Q: The target is an SRPBCC family protein from Pedobacter, and the binder is an 82-residue minibinder.
Target sequence: MKNQDIEITVLIKAPVTKIWNAISSVEEMKNWYFTLKDFKPVPGFKFKFWAGPDEKQYLHCCEVIDVEPLKRLSYTWRYEGFPGNSLVIWILEEQQNNHTLLILKHVDVETLKNEYPAFDPENFVAGWKSITHNLKEYAER
Starting binder sequence: MEDFKRRAERIAMIENITPEEFRELMEGLAEEFMKDTKSASKEEIRELKELEEEVAEYLKKHNPELVPILREVMAIVLKHVQ

Predicted starting complex, target first:
């Protein structure tokens, strides 16, 4: 049985420090990610935000789990009023030429599935591909 | 060996990678591996060949134009460790 977790890998032609700042600062996140009210890369930090298609917004509820500066950031991912819980993991691997491999994993994403199509795993894949592409464009400026 | 396998698999999975980028990353990984590995056991050689086929099967489905580059790089690695 194949793993139903999401894994997306993007080559970013920028140093790992630039990517780390982009994924760990609320001010930088505004340029490529969801607009968060606040964010601190500290285990236990909780954050919420509304997002989704124009016809229906969903309240995302997240808690930072693991932080290894320049290497890894993870937070839980669930929805208020809906079943399931999952884990989003950002991994940074240095490459030659001051490039970075960005790996995005979304573990247990299948637990979020419900009667609404917005929670189908393929919609999460499409969303994460768009988001990681935006991060690449932002960081490579 | 495990680091080489993990990194080779990740390079194969990079979204929208060009053949030139793929070659550069694979060659760099191979150079690092060959600097640290002067020869390999028969089991390790089998693992490298299995890795090559696993990655080639993935590439055939997702980025078939990269298969020849993989074959070229892996041939150099296998020659080095034999």
């Amino acid at each position: 049985m194949k793993n139903q977790d999401i894994e997306i890998t993007v080559l970013i032609k920028a140093p790992v420090t630039k990517i780390w700042n982009a994924i760990s600062s609320v001010e930088e996140m505004k340029n490529w990610y969801f607009t968060l009210k606040d964010f601190k890369p500290v285990p236990g930090f909780k954050f919420k935000f509304w997002a989704g298609p124009d016809e229906k917004q969903y309240l995302h509820c997240c808690e930072v789990i693991d932080v290894e500066p320049l290497k890894r950031l993870s937070y839980t991912w669930r929805y208020e009023g809906f079943p399931g819980n999952s884990l989003v993991i950002w991994i940074l691997e240095e490459q030659q030429n001051n490039h970075t491999l960005l790996i995005l994993k979304h573990v247990d994403v299948e637990t979020l599935k419900n009667e609404y199509p917005a929670f189908d795993p393929e919609n999460f894949v499409a969303g994460w591909k768009s988001i990681t592409h935006n991060l690449k464009e932002y960081a490579e400026r | 060996m495990e680091d080489f396998k993990r990194r080779a698999e990740r390079i194969a999975m990079i979204e929208n990678i060009t053949p030139e980028e793929f070659r550069e990353l694979m060659e760099g990984l191979a150079e690092e591996f060959m600097k640290d590995t002067k020869s390999a056991s028969k089991e390790e050689i089998r693992e490298l060949k299995e890795l090559e086929e696993e990655v080639a099967e993935y590439l055939k489905k997702h980025n078939p134009e990269l298969v020849p580059i993989l074959r070229e790089v892996m041939a150099i690695v296998l020659k080095h460790v034999q």
Every structure and every binding result discussed here comes out of a computer model; none has been measured.
The first round makes three substitutions in the binder's helix 1: Arg6Trp, Arg10Ser and Met13Tyr. Is this a favourable change for binding the target?

A: No, it is unfavourable: predicted binding is far worse, and the starting design remains the working design. There, Arg6 and Arg10 each form a salt bridge with the target's Glu93, Arg10 also rests against Ile103, and Met13 lies against Glu7. With the substitutions, the model cannot settle on a placement for the new side chains. One possible reason is that Trp6 has no positive charge to offer Glu93, but the three changes came together, so the blame can't be assigned.

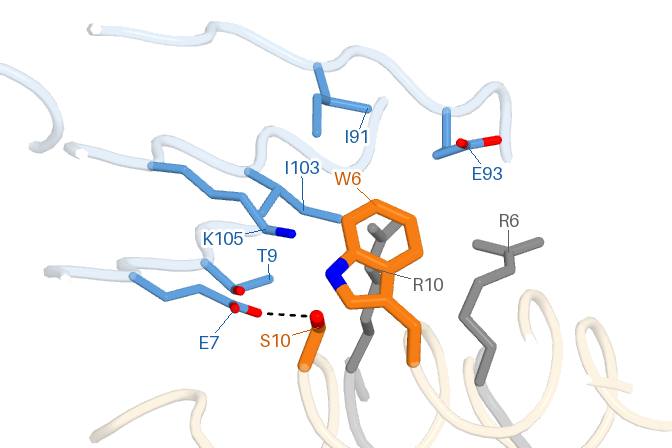
Close-up of Arg6Trp and Arg10Ser, with the old side chains in gray, the new ones in orange, and the target's Glu7, Thr9, Ile91, Glu93, Ile103 and Lys105 in blue. In every panel, a dashed line is a polar contact in that particular model; the text goes by what most predictions agree on, which may be fewer bonds.

Q: Next, Ile14Val, in the loop after helix 1. The variant has to be at least as good as the working design. Does it clear that bar?

A: Yes, and it surpasses it: binding is predicted to be better, so Val14 is carried forward. Ile14 touches the target's Thr9, Val10, Leu11 and Leu101. Val14 keeps the first three and loses Leu101. Valine is smaller but just as greasy, so it still suits this patch. The contacts don't explain why it should be an improvement, though.

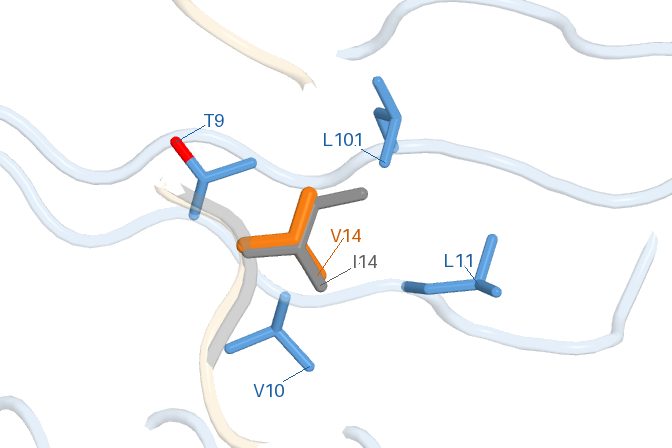
Close-up of Ile14Val with the target's Thr9, Val10, Leu11 and Leu101.

Q: If Leu25Val goes into helix 2, does binding go down?

A: Yes, it drops, and the predicted loss is large. The working design keeps Leu25. That leucine sits against the target's Leu11 and Gln95, while Val25 reaches only Leu11. Valine is the shorter side chain, which probably leaves part of this contact unfilled.

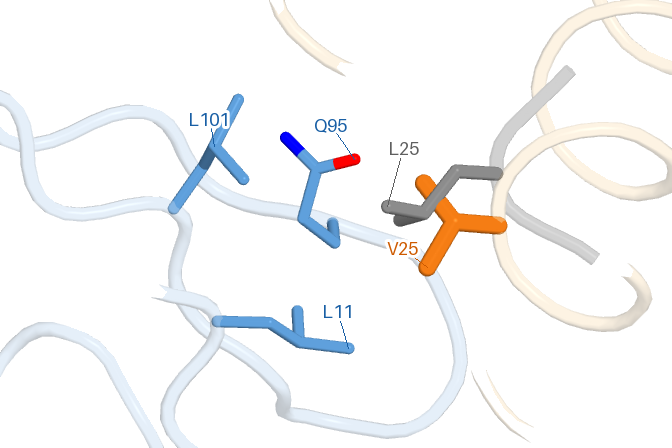
Close-up of Leu25Val with the target's Leu11, Gln95 and Leu101.

Q: This round combines Arg6Tyr and Arg10Tyr in helix 1 with Glu21Thr in helix 2. Should binding stay intact, or change?

A: It changes for the worse, by a wide margin in the model, and none of the three is kept. In the working design, Arg6 pairs with the target's Glu93, Arg10 pairs with Glu7 and Glu93 while lying near the like-charged Lys105, and Glu21 forms a salt bridge with Lys13 and rests on Leu11. The model finds no dependable placement for the replacements. Thr21 carries no charge to answer Lys13, which may contribute, but the round doesn't separate the three.

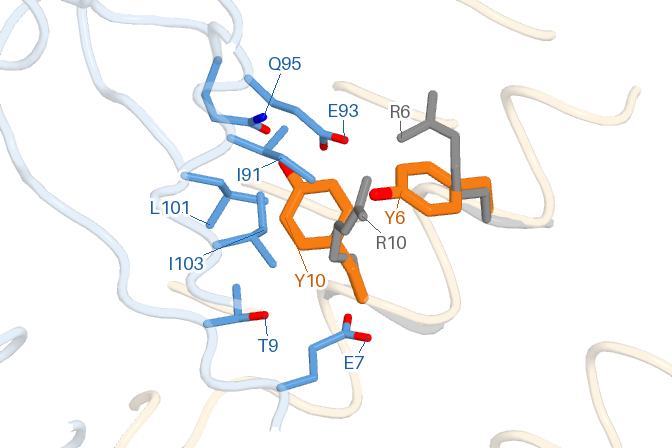
Close-up of Arg6Tyr and Arg10Tyr, laid onto the earlier design's pose, with the target's Glu7, Thr9, Ile91, Glu93, Gln95, Leu101 and Ile103.

Q: Glu15 is in the loop, next to Val14. Is Glu15Leu favourable there?

A: Neither favourable nor harmful: predicted binding is about the same, and the working design keeps Glu15. The glutamate has a backbone-to-backbone hydrogen bond with the target's Thr9, a salt bridge with Lys129 and contact with Val10. Leu15 keeps the backbone bond and lies against Ile8 and Lys129 instead. Elsewhere, the binder's Glu24 loses its hydrogen bond to the target's Asn97. Greasy contact may be making up for the lost charge pair.

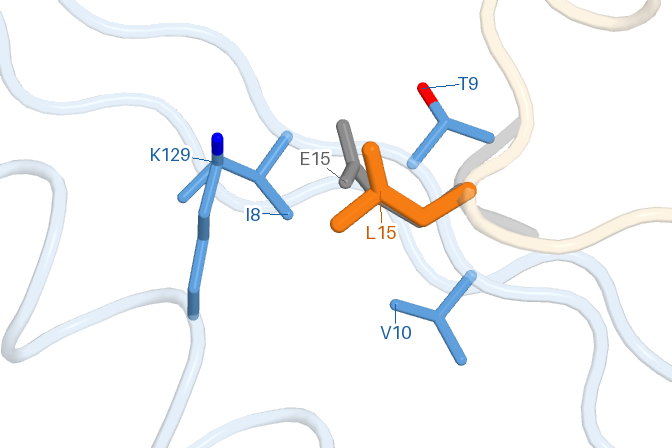
Close-up of Glu15Leu with the target's Ile8, Thr9, Val10 and Lys129.

Q: Now Met13Lys at the end of helix 1, together with Val14Ala and Glu15Pro in the loop. Is the variant at least as good as the working design?

A: No, it falls well short in the predictions, and the working design is unchanged. Before the change, Met13 only grazes the target's Glu7 and Thr9, Val14 covers Thr9, Val10 and Leu11, and Glu15 holds Thr9 and Lys129. Afterwards, the placement of all three is uncertain. Ala14 offers less greasy surface than valine, a likely handicap, but the round can't show which substitution does the damage.

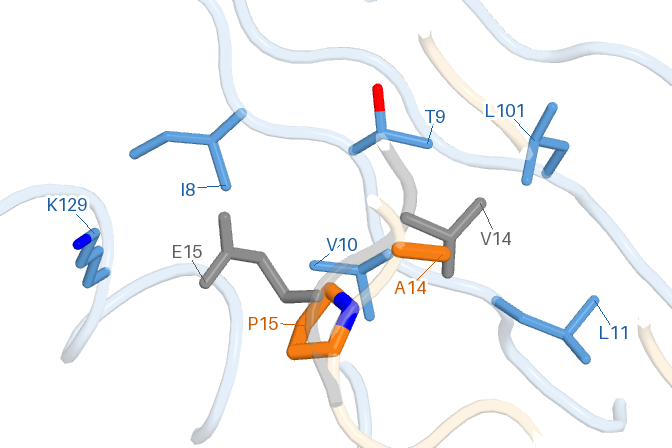
Close-up of Val14Ala and Glu15Pro with the target's Ile8, Thr9, Val10, Leu11, Leu101 and Lys129.

Q: With Glu15Ala alone, does binding go down?

A: Yes, the model has it dropping, so Glu15 stays. Ala15 keeps the backbone-to-backbone hydrogen bond with the target's Thr9 but loses the salt bridge with Lys129 and the contact with Val10. Alanine is probably too small to replace what the glutamate side chain provides, whereas leucine at least had bulk to offer.

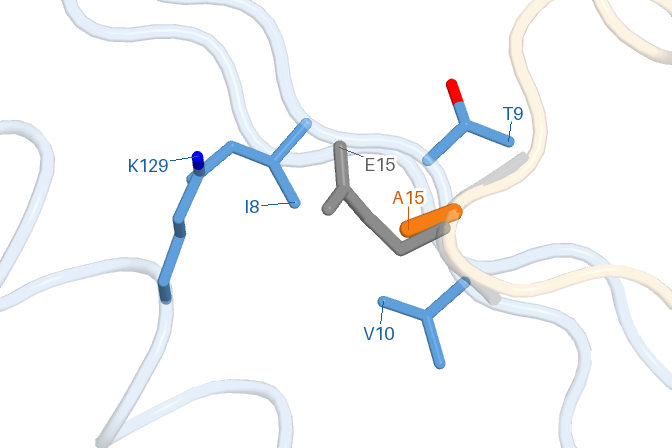
Close-up of Glu15Ala with the target's Ile8, Thr9, Val10 and Lys129.

Q: Back in helix 2, does Leu25Met leave binding intact, or change it?

A: It changes it for the worse, according to the model, and Leu25 is retained. Met25 still touches the target's Leu11 and Gln95 and even adds Leu101, while the binder's Glu24 loses its hydrogen bond to Asn97. That same loss accompanied the neutral Glu15Leu, so it is a weak explanation. The contacts don't really account for this result.

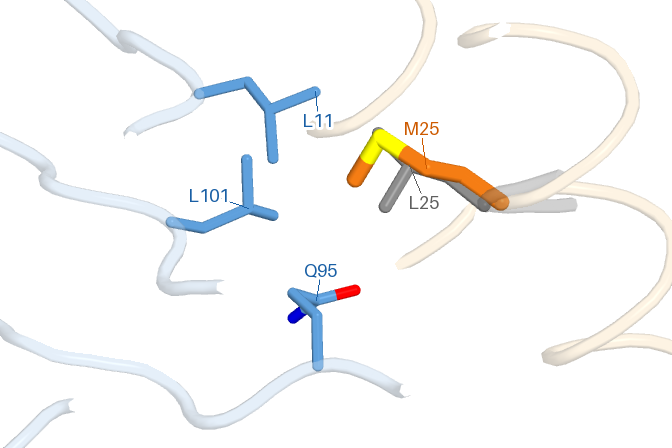
Close-up of Leu25Met with the target's Leu11, Gln95 and Leu101.

Q: Is the combination of Arg6Lys and Arg10Phe in helix 1 with Leu25Phe in helix 2 a favourable one?

A: No, it is unfavourable, with far worse predicted binding, and nothing is carried forward. The working design has Arg6 paired with the target's Glu93, Arg10 paired with Glu7 and Glu93, and Leu25 against Leu11 and Gln95. The model gives no reliable position for any of the new side chains. Lys6 keeps the positive charge, but Phe10 can neither pair with nor hydrogen-bond to Glu93, which may matter. The separate effects remain unknown.

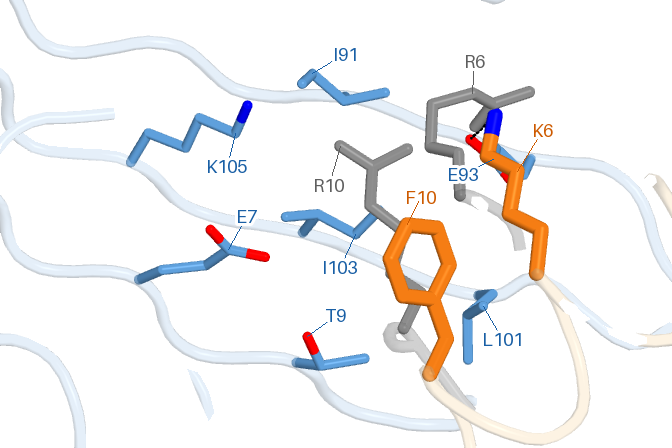
Close-up of Arg6Lys and Arg10Phe with the target's Glu7, Thr9, Ile91, Glu93, Leu101, Ile103 and Lys105.

Q: This round has Lys5Glu and Arg10Asn in helix 1, plus Lys42Glu in helix 3. Does it match the working design?

A: It does more than match it: predicted binding is better, and all three substitutions are carried forward. Positions 5 and 42 have no steady contact with the target before or after. Arg10 gives up its salt bridges with Glu7 and Glu93, and its spot near Lys105; Asn10 hydrogen-bonds to Glu93 and still touches Ile103. Around it, Met13 now lies against Glu7, Val14 gains Leu101, and Gly28 gains a backbone hydrogen bond to Gln96, while Glu15 loses Val10 and Glu24 loses Asn97. Removing a positive charge near Lys105 may help, but the gain belongs to the set.

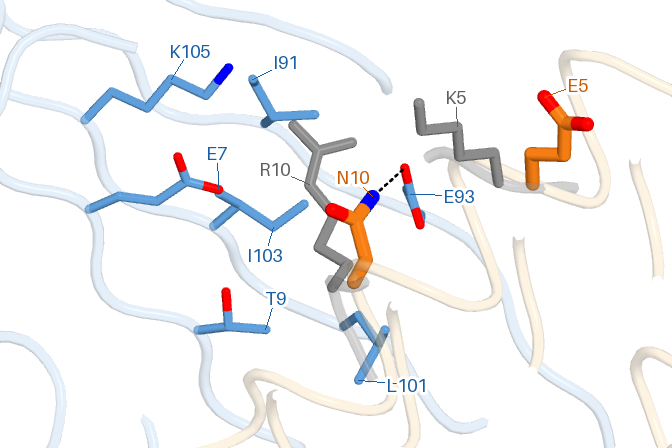
Close-up of Lys5Glu and Arg10Asn with the target's Glu7, Thr9, Ile91, Glu93, Leu101, Ile103 and Lys105.

Q: Glu15Leu again, now on the updated working design. Does binding go down?

A: Yes, this time it is predicted to drop, and Glu15 stays. Leu15 keeps the backbone-to-backbone hydrogen bond with the target's Thr9 and rests on Lys129, but the salt bridge with Lys129 is gone, as is Gly28's backbone hydrogen bond to Gln96. In the earlier test leucine also reached Ile8; without that, there may be less to offset the lost charge pair.

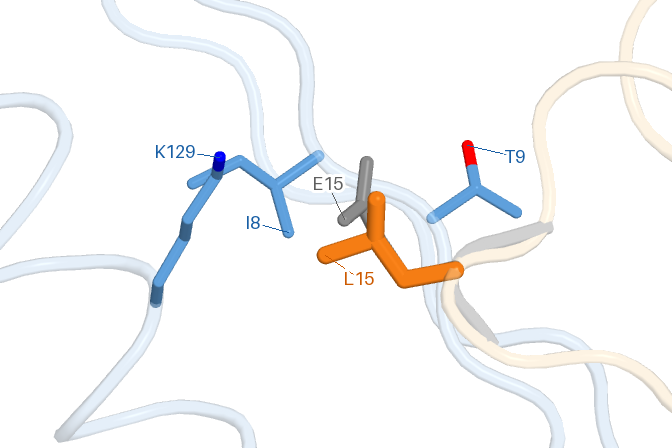
Close-up of Glu15Leu in the updated design with the target's Ile8, Thr9 and Lys129.

Q: Ile11Leu and Met13Trp in helix 1 come with Glu32Asp in helix 2. Should binding stay as it is?

A: No, the model expects a change for the worse, and a large one, so the working design stands. Ile11 has only marginal contact with the target's Gln95 and Leu101, and Glu32 likewise with Gln96, while Met13 lies against Glu7. None of the replacements gets a trustworthy placement. Trp13 is bulky and brings no charge for Glu7, a possible problem, but the three are not tested apart.

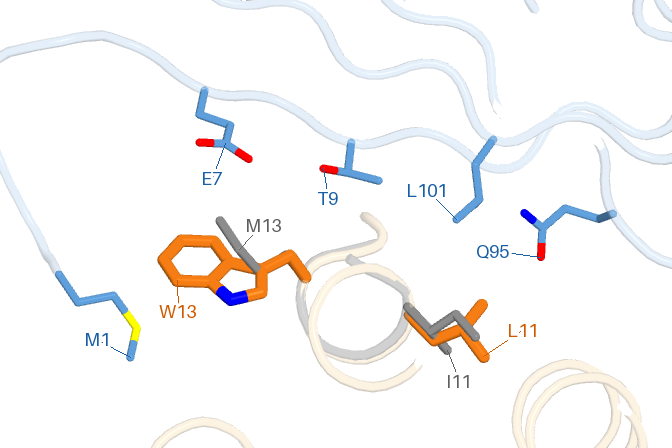
Close-up of Ile11Leu and Met13Trp with the target's Met1, Glu7, Thr9, Gln95 and Leu101.

Q: Is Asn10Ala, a single substitution in helix 1, favourable?

A: No, it is unfavourable, and by a large predicted margin; Asn10 is kept. Asn10 hydrogen-bonds to the target's Glu93 and sits against Ile103. Ala10 has only faint contact with Thr9, Leu101 and Ile103, and Val14 loses its touch on Leu101. Alanine has no polar group to offer Glu93, which probably explains much of the loss.

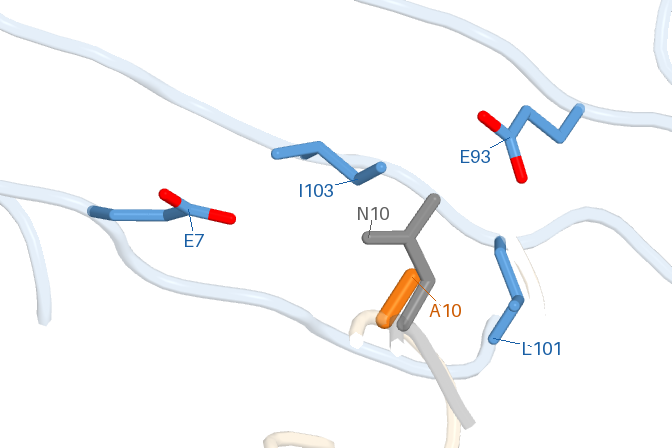
Close-up of Asn10Ala with the target's Glu7, Glu93, Leu101 and Ile103.

Q: Arg7Val and Asn10Arg in helix 1 are joined by Glu21Phe in helix 2. Does this variant hold the level of the working design?

A: No, it falls far short in the predictions, and none of it is adopted. Arg7 makes only slight contact with the target's Glu93, Glu94 and Gln95; Asn10 bonds to Glu93; Glu21 has its salt bridge with Lys13 and lies on Leu11. The new side chains have no settled positions. Phe21 could still offer greasy surface but no charge for Lys13, a plausible weakness, though the round doesn't isolate it.

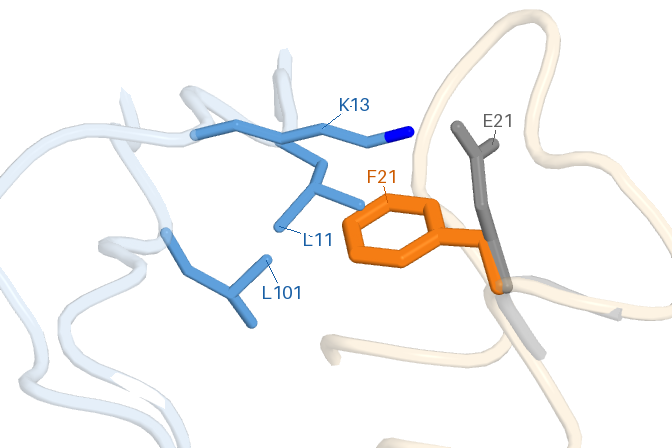
Close-up of Glu21Phe, laid onto the earlier design's pose, with the target's Leu11, Lys13 and Leu101.

Q: With Leu25Gln in helix 2, does binding go down?

A: Yes, sharply, as the model sees it, and Leu25 remains. Gln25 still touches the target's Leu11, swaps Gln95 for Gln96, and its side chain hydrogen-bonds to the backbone of Gln96. Glu24 regains its bond to Asn97, while Gly28 loses its backbone bond to Gln96. The new hydrogen bonds don't rescue it, perhaps because a polar side chain is a poor partner for greasy Leu11.

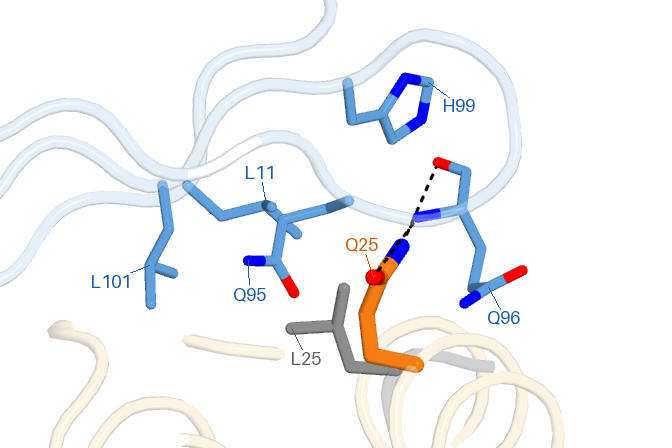
Close-up of Leu25Gln with the target's Leu11, Gln95, Gln96, His99 and Leu101.

Q: Met13Lys was tried earlier alongside two loop changes. On its own, does it leave binding intact, or change it?

A: It changes it for the better in the model, and Lys13 joins the working design. Met13 merely lies against the target's Glu7, whereas Lys13 forms a salt bridge with it. Opposite charges are a natural fit here, which likely accounts for the gain.

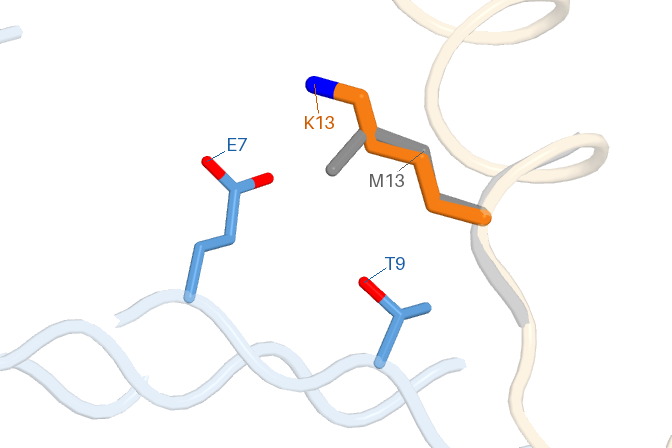
Close-up of Met13Lys with the target's Glu7 and Thr9.

Q: And is Lys13Tyr, at that same position, favourable?

A: No, it is unfavourable: predicted binding is worse, and Lys13 stays. The salt bridge with the target's Glu7 disappears, and Tyr13 makes only passing contact with Glu7 and Thr9. Tyrosine has no positive charge to pair with the glutamate, the probable reason for the loss.

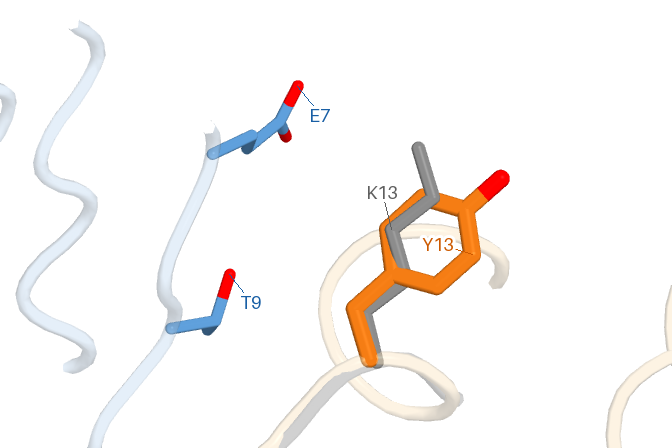
Close-up of Lys13Tyr with the target's Glu7 and Thr9.

Q: What is the best design overall, and how does it compare with the start?

A: It is the working design as it now stands, with Lys5Glu, Arg10Asn, Met13Lys, Ile14Val and Lys42Glu, and its binding is predicted to be far better than the starting design's.
Final binder sequence: MEDFERRAENIAKVENITPEEFRELMEGLAEEFMKDTKSASEEEIRELKELEEEVAEYLKKHNPELVPILREVMAIVLKHVQ

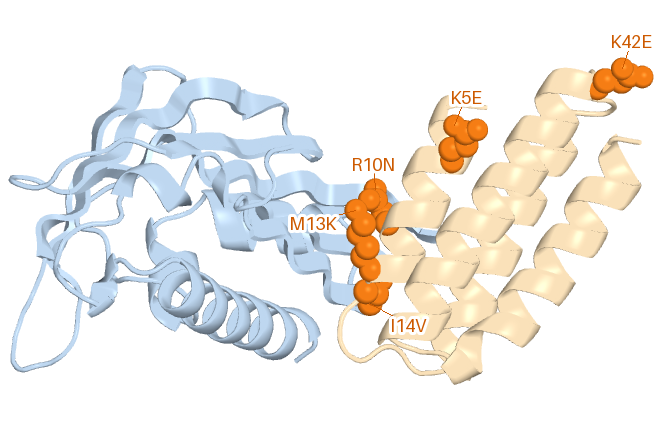
The whole final complex, with the target in pale blue, the binder in pale orange, and the side chains that differ from the start as orange spheres.

Q: What, then, does this target want from a binder?

A: The predictions favor matching its charges along helix 1. Lys13 answers the target's Glu7, and uncharged methionine or tyrosine there does less well. Arg6 pairs with Glu93; every round that replaced it did badly, but always alongside other changes. At position 10, a polar side chain that can hydrogen-bond to Glu93 and touch Ile103 is favored: asparagine came in with a better set, and alanine alone costs a great deal.

In the loop, position 14 wants a compact greasy side chain against Thr9, Val10 and Leu11, with valine favored over isoleucine. Position 15 keeps a backbone hydrogen bond to Thr9 and does best with glutamate; alanine is worse, and leucine is neutral in one background and worse in another.

In helix 2, Leu25 is the clearest requirement: valine, methionine and glutamine each lose on their own. Glu21 suits Lys13, though its replacements were only tested in combinations. The things to avoid are shrinking or polarizing position 25, stripping the polar group from position 10, and leaving Glu7 without a positive partner.